# Nanobody substitutions at the surface of CsgC

The target is the curli assembly protein CsgC from Hymenobacter psychrotolerans.

Target sequence: MALKLFLGLIMASLFQGVPKAQLPCQASIIFQQPEAGQLSVQAQCQNNTAAEFRIRYDMVQEKQGPSGSTSNRQSGWATVGAGQRKILSSIRLSMQPADAYSVQLRIFDQQGQLVAQDSLVRPAR

Starting nanobody, numbered sequentially along the chain: QVQLQESGGGLVQPGGSLRLSCAASGSIFSNNPMGWYRQAPGKQRELVAAINTRGKTGYADSVKGRFTISRDNAKNTVYLQMNSLKPEDTAVYYCTAARNAFSPPYWGQGTQVTVSS

Co-folded model of the target and the binder:
């Protein structure tokens, strides 16, 4: 019967492992506008544990609008020291108010388990 | 039986200093990264500082430049030197020995640090 429950409940339980403590790995997507018509996007991983860890990340981003359409996927491995905040990916793209943009970051441990994620959406204006 | 014993906590005025010590069993000390976590009332337990078996250190942003972690291999002891203490540093401080990063570490019993006028 759990398989017949609403999909959102099952997916939520997959992401809600330790709500009382800092998550061991925290994913962040940071937007900045260094100048008009440009958007800077960084993907970061924070290691909140006392041990260095190795992770695999996937970052998928899409832009659509008057300045054109782009789709980009980046992936790779990173070793992140204890307490370190590490930049996994940094990209700059042209951006007009009418452009829509989305990005999803997923981080996996060496066993392939999803350990952190973040996403941001900037709708067309 | 894993044993981590903290000491050195206490009451200190803002701007003051304390040094915490954590004595560990030899096998735990030589095989595992060591660290300090803290938990303030009503807050999540958070990493403060870590040191691996090769002496490489890591710090939370909130304590960089004020706290220093070190290890004394002859005494199987890890130290946390805490300088320029602020009321926000008030917490129970726990020594830890890390297993792999995504497994729960071994924990000490904790020592209270209180920073107050």
């Amino acid at each position: 019967m759990a398989l017949k429950l609403f999909l959102g409940l099952i997916m939520a339980s997959l992401f809600q492992g330790v709500p009382k403590a800092q998550l061991p790995c925290q994913a962040s997507i940071i937007f900045q506008q260094p100048e008009a018509g440009q958007l800077s996007v960084q993907a970061q991983c924070q290691n909140n544990t006392a041990a260095e860890f190795r992770i695999r990340y996937d970052m998928v981003q899409e832009k659509q609008g008057p300045s054109g359409s782009t789709s980009n996927r980046q992936s790779g491995w990173a070793t992140v020291g204890a307490g370190q905040r590490k930049i996994l990916s940094s990209i700059r793209l042209s951006m007009q108010p009418a452009d829509a943009y989305s990005v999803q970051l997923r981080i996996f441990d060496q066993q392939g388990q999803l350990v952190a994620q973040d996403s941001l959406v900037r709708p067309a204006r | 039986q894993v044993q981590l014993q903290e000491s050195g906590g206490g009451l200190v005025q803002p701007g003051g200093s304390l040094r915490l010590s954590c004595a560990a069993s030899g096998s735990i000390f030589s095989n595992n990264p060591m660290g300090w976590y803290r938990q303030a009332p009503g807050k999540q337990r958070e990493l403060v500082a870590a040191i691996n078996t090769r002496g490489k250190t890591g710090y939370a942003d909130s304590v960089k430049g004020r706290f220093t972690i070190s290890r004394d291999n002859a005494k199987n002891t890890v130290y946390l030197q805490m300088n320029s203490l602020k009321p926000e540093d008030t917490a129970v401080y726990y020594c830890t020995a890390a297993r792999n990063a995504f497994s729960p570490p071994y924990w000490g019993q904790g020592t209270q640090v209180t920073v107050s006028s």

All structures and binding effects here are computed predictions, and experiments might show something different.

## 1. Phe102 to Leu

Changing Phe102 to Leu in the nanobody's CDR3 is expected to reduce affinity sharply. The phenylalanine lies against a largely hydrophobic patch formed by target Pro24, Cys25, Phe53, Ile55, Asp109 and Val115, while the mutant has no reliable binding pose. Leucine is also hydrophobic, but probably lacks the broad, flat surface needed to cover this patch.

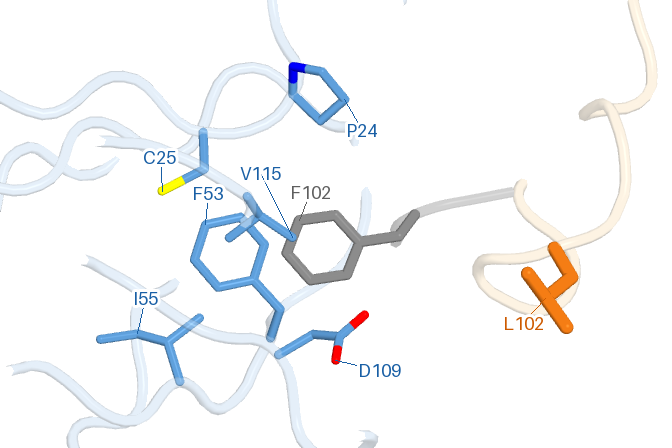
Phe102 to Leu, overlaid on the earlier pose near target Pro24, Phe53, Ile55 and Val115, with the old side chain gray, the new one orange and target residues blue. The close-ups each come from a single predicted structure, whose polar contacts are dashed; the text counts only contacts that most of the models share.

## 2. Gly35 to Asp and Arg99 to His

This mutant pairs Gly35 to Asp in CDR1 with Arg99 to His in CDR3, and scores far below the starting design. The original residues only graze target Ala50 and Ala51, respectively, and the new complex cannot be placed with confidence. Aspartate may force a charge into a cramped spot, though either substitution could be responsible.

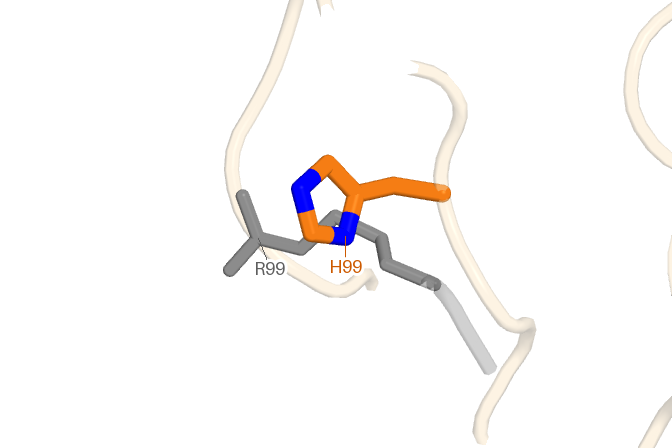
Arg99 to His, overlaid on the earlier pose, with no target residue near enough to draw.

## 3. Ala101 to Arg

With Ala101 to Arg in CDR3, the nanobody is predicted to bind much more weakly. Alanine's methyl group rests on target Thr49 and Phe53, and no dependable pose emerges with arginine. A long, charged side chain probably fits poorly where the two loops come so close.

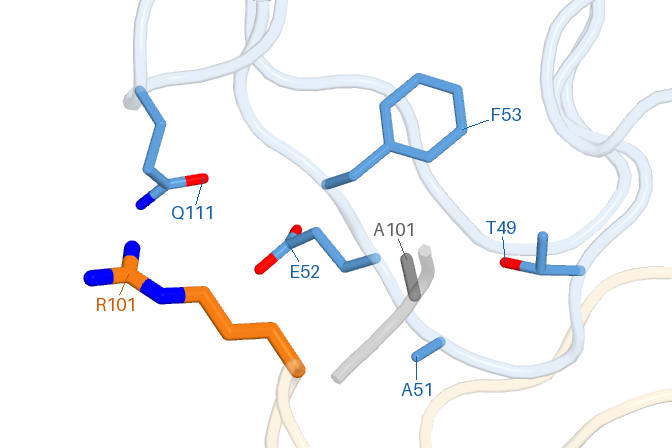
Ala101 to Arg, overlaid on the earlier pose beside target Thr49, Ala51, Glu52 and Phe53.

## 4. Ala98 to Met

Ala98 to Met, also in CDR3, scores far below the starting design. The alanine sits against target Ala50, whereas methionine leaves the binding arrangement uncertain. Extra hydrophobic surface does not appear to be what this spot needs.

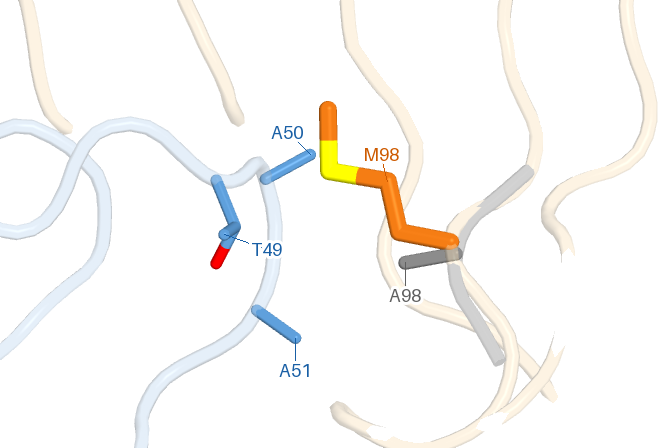
Ala98 to Met, overlaid on the earlier pose beside target Thr49, Ala50 and Ala51.

## 5. Ala98 to Gln

Substituting the same residue differently, Ala98 to Gln, is expected to enhance affinity. Where alanine simply touched target Ala50, glutamine forms a hydrogen bond to its backbone. Glutamine and methionine are similar in size, so the polar amide probably makes the difference by offering the target loop's backbone a partner. This mutant becomes the current lead.

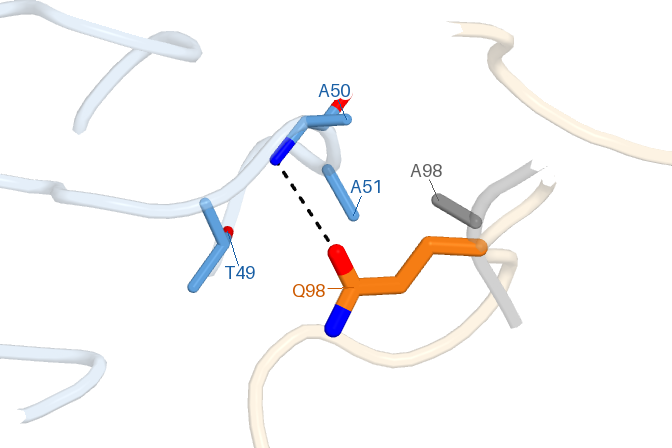
Ala98 to Gln beside target Thr49, Ala50 and Ala51.

## 6. Phe102 to Tyr

Phe102 to Tyr in CDR3 is predicted to bind far more weakly than the current lead. The ring's fit against target Pro24, Phe53, Ile55 and their neighbors gives way to an uncertain pose. Tyrosine adds only a hydroxyl, which may be too bulky or too polar here. Together with the leucine result, this suggests that neither hydrophobicity nor aromaticity alone is enough.

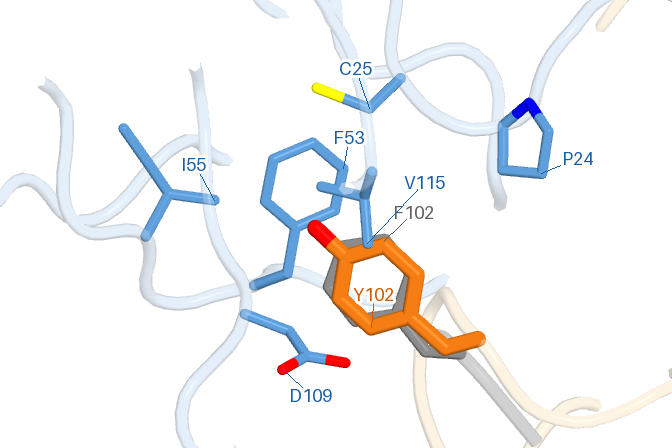
Phe102 to Tyr among target Pro24, Cys25, Phe53, Ile55, Asp109 and Val115.

## 7. Pro33 to Ser and Ala101 to Gly

Combining Pro33 to Ser in CDR1 with Ala101 to Gly in CDR3 gives a mutant that scores above the current lead. Serine keeps proline's contact with target Ala51. Glycine gives up alanine's packing on target Thr49, Ala51 and Phe53, and instead makes a backbone-to-backbone hydrogen bond with target Glu52. Losing the methyl group may let the main chains meet, though the gain belongs to the pair. Both substitutions join Gln98 in the current lead.

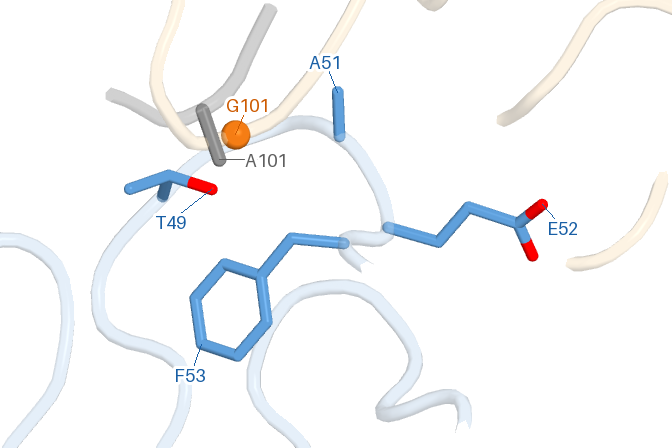
Ala101 to Gly beside target Thr49, Ala51, Glu52 and Phe53.

## 8. Tyr59 to Asn and Gly101 to Ala

Tyr59 to Asn in CDR2, together with Gly101 to Ala in CDR3, is expected to reduce affinity. Position 59 stays peripheral: tyrosine brushes target Gly83, and asparagine brushes Ala82 and Gly83. The restored alanine packs on target Thr49, Ala51 and Phe53 again, but the backbone bond to Glu52 disappears. That fits a preference for glycine, although the substitution at 59 may contribute.

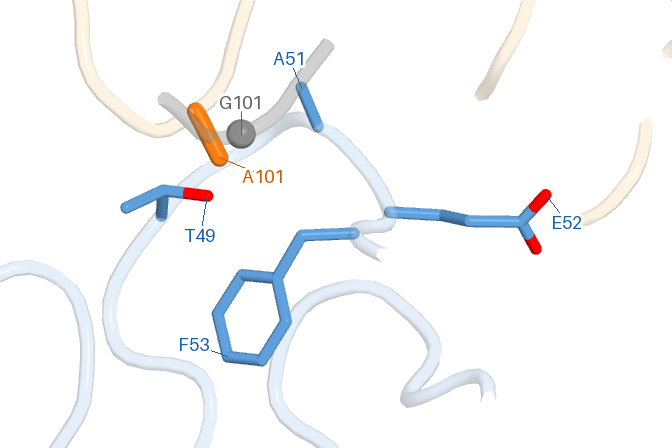
Gly101 to Ala beside target Thr49, Ala51, Glu52 and Phe53.

## 9. Arg54 to Pro and Gly101 to Tyr

A mutant carrying Arg54 to Pro in CDR2 and Gly101 to Tyr in CDR3 scores far below the current lead. Arginine was marginally in touch with target Glu52, and proline has no consistent contact. Tyrosine replaces glycine's backbone bond with packing on target Pro24, Thr49 and Phe53.

Meanwhile, the nanobody's Phe102 trades target Pro24 for Gln111, its Ser33 leaves target Ala51, and its Gln98 loses the bond to target Ala50. The new ring may be displacing its neighbors, but the proline could also distort CDR2.

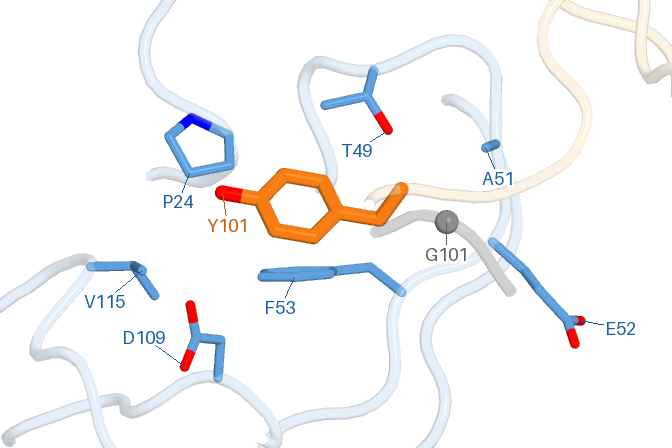
Gly101 to Tyr near target Pro24, Thr49, Glu52 and Phe53.

## 10. Gly35 to Leu

On its own, Gly35 to Leu in CDR1 is expected to reduce affinity greatly. Glycine only just reaches target Ala50, and leucine yields no trustworthy pose. Along with the earlier aspartate mutant, this suggests that the absence of a side chain leaves room for the target loop.

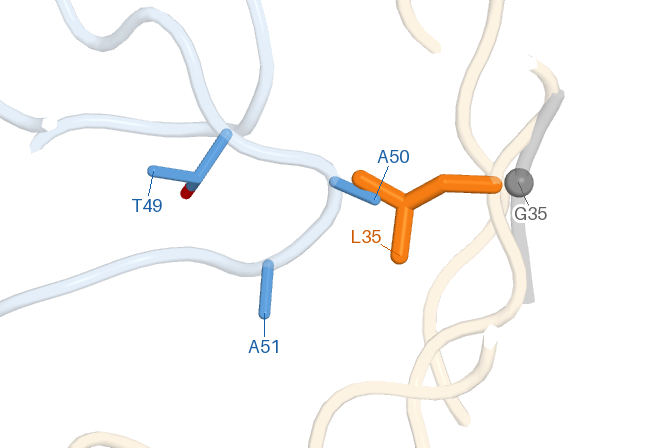
Gly35 to Leu, overlaid on the earlier pose beside target Thr49, Ala50 and Ala51.

## 11. Ala50 to Phe

Changing the nanobody's own Ala50 to Phe, in CDR2, is predicted to make it bind more weakly. The ring keeps alanine's contact with target Ala50 and also reaches target Ala82, while nanobody Ser33 gains a hydrogen bond to the backbone of target Ala50.

However, nanobody Gln98 loses its bond to that same backbone. In the framework, Leu47 leaves target Asn48, and Asp61 loses a salt bridge with target Arg85. The larger side chain seems to shift the interface at a net cost.

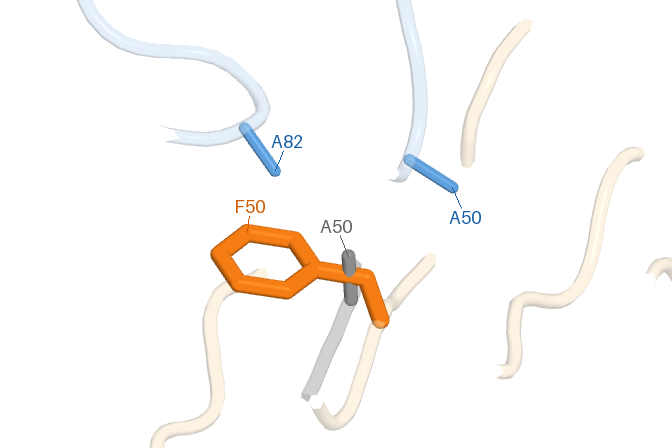
Nanobody Ala50 to Phe beside target Ala50 and Ala82.

## 12. Thr96 to Ser

Thr96 to Ser, at the base of CDR3, scores level with the current lead and is not carried forward. Both side chains make only glancing contact with target Ala50. Framework Tyr37 gains packing on target Thr49 and Ala50 but loses a hydrogen bond to the Asn48 backbone, and nanobody Gln98 loses its backbone bond too. These changes may offset each other, so the Gln98 bond does not look indispensable.

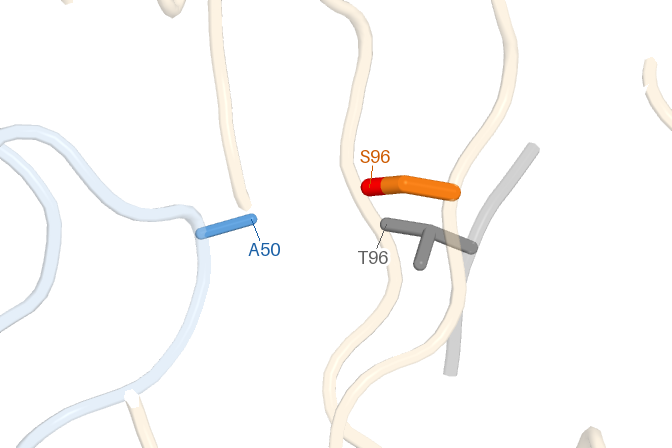
Thr96 to Ser beside target Ala50.

## 13. Ala50 to Met and Phe102 to Leu

With Ala50 to Met in CDR2 and Phe102 to Leu in CDR3, the nanobody is predicted to bind much more weakly. The original residues met target Ala50 and the patch around target Phe53, respectively, and the mutant settles into no convincing pose. Leucine at 102 was already very costly alone, so little can be concluded about the methionine.

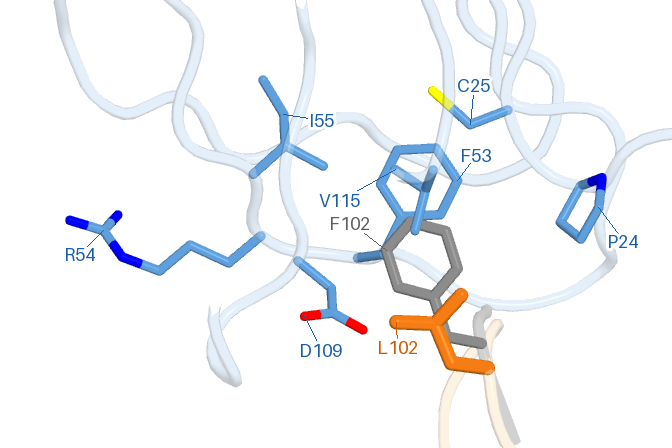
Phe102 to Leu, overlaid on the earlier pose near target Pro24, Phe53, Ile55 and Val115.

## 14. Ser33 to Gly

Ser33 to Gly in CDR1 scores below the current lead. Serine rests on target Ala51, while glycine only skims target Ala50. Framework Tyr37 and Leu47 also lose their respective hydrogen bond and packing with target Ala50.

On the other side, nanobody Ala50 reaches target Ala82 and the backbone of nanobody Thr57 bonds to target Gln84, but nanobody Lys64 comes close to the like charge of target Arg85. A small side chain at 33 may help keep the target loop seated.

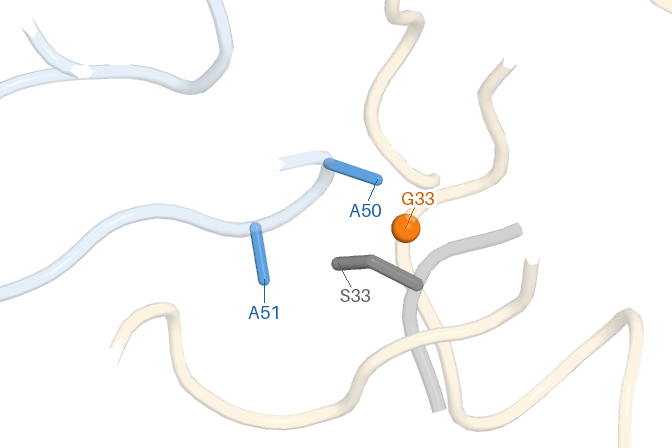
Ser33 to Gly beside target Ala50 and Ala51.

## 15. Gly101 to Ser

Gly101 to Ser in CDR3 is expected to reduce affinity. In place of glycine's main-chain pairing with target Glu52, serine hydrogen-bonds to target Thr49 and the backbones of Ala51 and Glu52, and packs on Thr49 and Phe53. Framework Arg45 also gains a backbone bond with target Lys20, and Leu47 reaches target Ala82.

These added contacts do not explain the decline. Glycine may allow a backbone shape or closeness that even a small side chain disturbs.

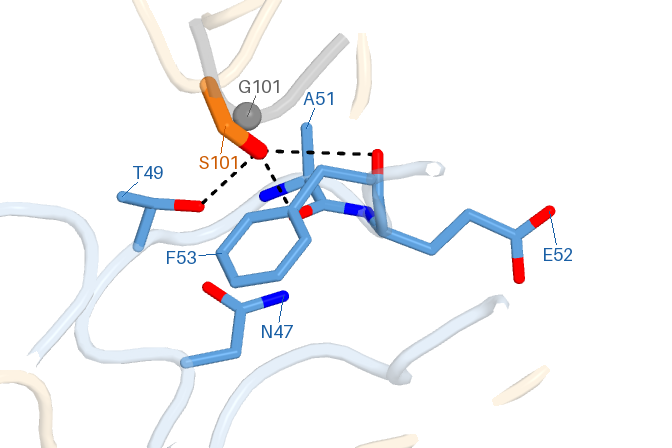
Gly101 to Ser beside target Thr49, Ala51, Glu52 and Phe53.

## 16. Asn100 to Val and Phe102 to Ile

Two CDR3 substitutions, Asn100 to Val and Phe102 to Ile, together score far below the current lead. Asparagine lightly touched target Ala51, Glu52 and Phe53, and phenylalanine covered the hydrophobic patch. The mutant's placement is unresolved. Losing the ring is a plausible cause, given the leucine result, but valine may also strain the loop.

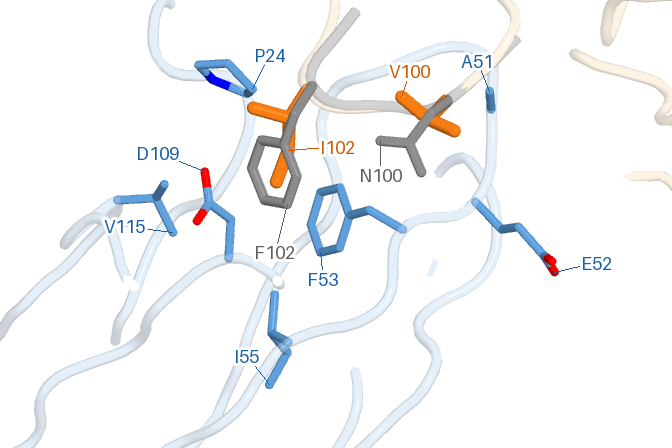
Asn100 to Val and Phe102 to Ile, overlaid on the earlier pose near target Pro24, Ala51, Glu52, Phe53 and Ile55.

## 17. Gly35 to Phe and Gln98 to Trp

Gly35 to Phe in CDR1 plus Gln98 to Trp in CDR3 is predicted to bind far more weakly. Glycine lay just within reach of target Ala50, while glutamine bonded to that residue's backbone and packed on target Ala51. No credible pose remains. Two large rings probably crowd the same target loop, though their effects cannot be separated.

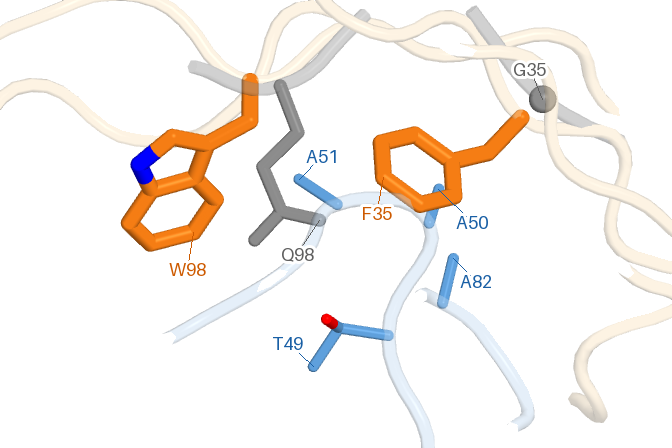
Gly35 to Phe and Gln98 to Trp, overlaid on the earlier pose near target Thr49, Ala50, Ala51 and Ala82.

## 18. Ala50 to Val and Gly101 to Ile

Pairing Ala50 to Val in CDR2 with Gly101 to Ile in CDR3 is expected to reduce affinity substantially. The alanine's contact with target Ala50 and the glycine's bond to target Glu52 give way to a poorly defined complex. Both substitutions add branched bulk where larger residues have already scored lower, and either could be responsible.

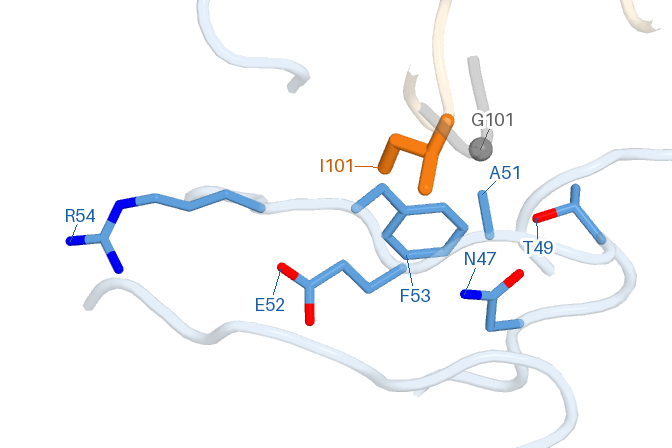
Gly101 to Ile, overlaid on the earlier pose near target Thr49, Ala51, Glu52 and Phe53.

## What CsgC wants from a binder

The best design is mutant 7, which carries Pro33 to Ser, Ala98 to Gln and Ala101 to Gly. It scores far above the starting nanobody and has a confidently predicted interface.

Final sequence: QVQLQESGGGLVQPGGSLRLSCAASGSIFSNNSMGWYRQAPGKQRELVAAINTRGKTGYADSVKGRFTISRDNAKNTVYLQMNSLKPEDTAVYYCTAQRNGFSPPYWGQGTQVTVSS

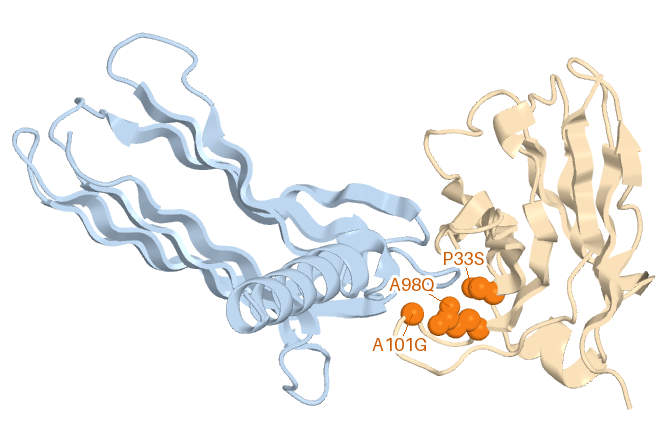
The final complex, with the target pale blue, the nanobody pale orange and side chains that differ from the start as orange spheres.

The predictions favor a binder that grips two neighboring features. One is the target patch around Pro24, Phe53, Ile55 and Val115, where nanobody position 102 does best with phenylalanine. The other is the target loop from Asn48 to Glu52, which appears to suit close approach and hydrogen bonds to its backbone.

Around that loop, the favored nanobody residues are a polar glutamine at 98, glycine at 35 and 101, alanine at 50 and a small side chain such as serine at 33. Position 96 accepts threonine or serine. The framework adds modelled contacts that no substitution tested directly: Tyr37 bonds to the loop's backbone, Leu47 packs against the loop, Gln44 meets target Gln22, and Asp61 pairs with target Arg85.

The predictions argue against replacing nanobody Phe102 even with close relatives, putting a large hydrophobic residue at 98, or adding bulk at 35, 50 or 101. At this site, extra contacts appear to be worth less than leaving the target loop room to sit closely.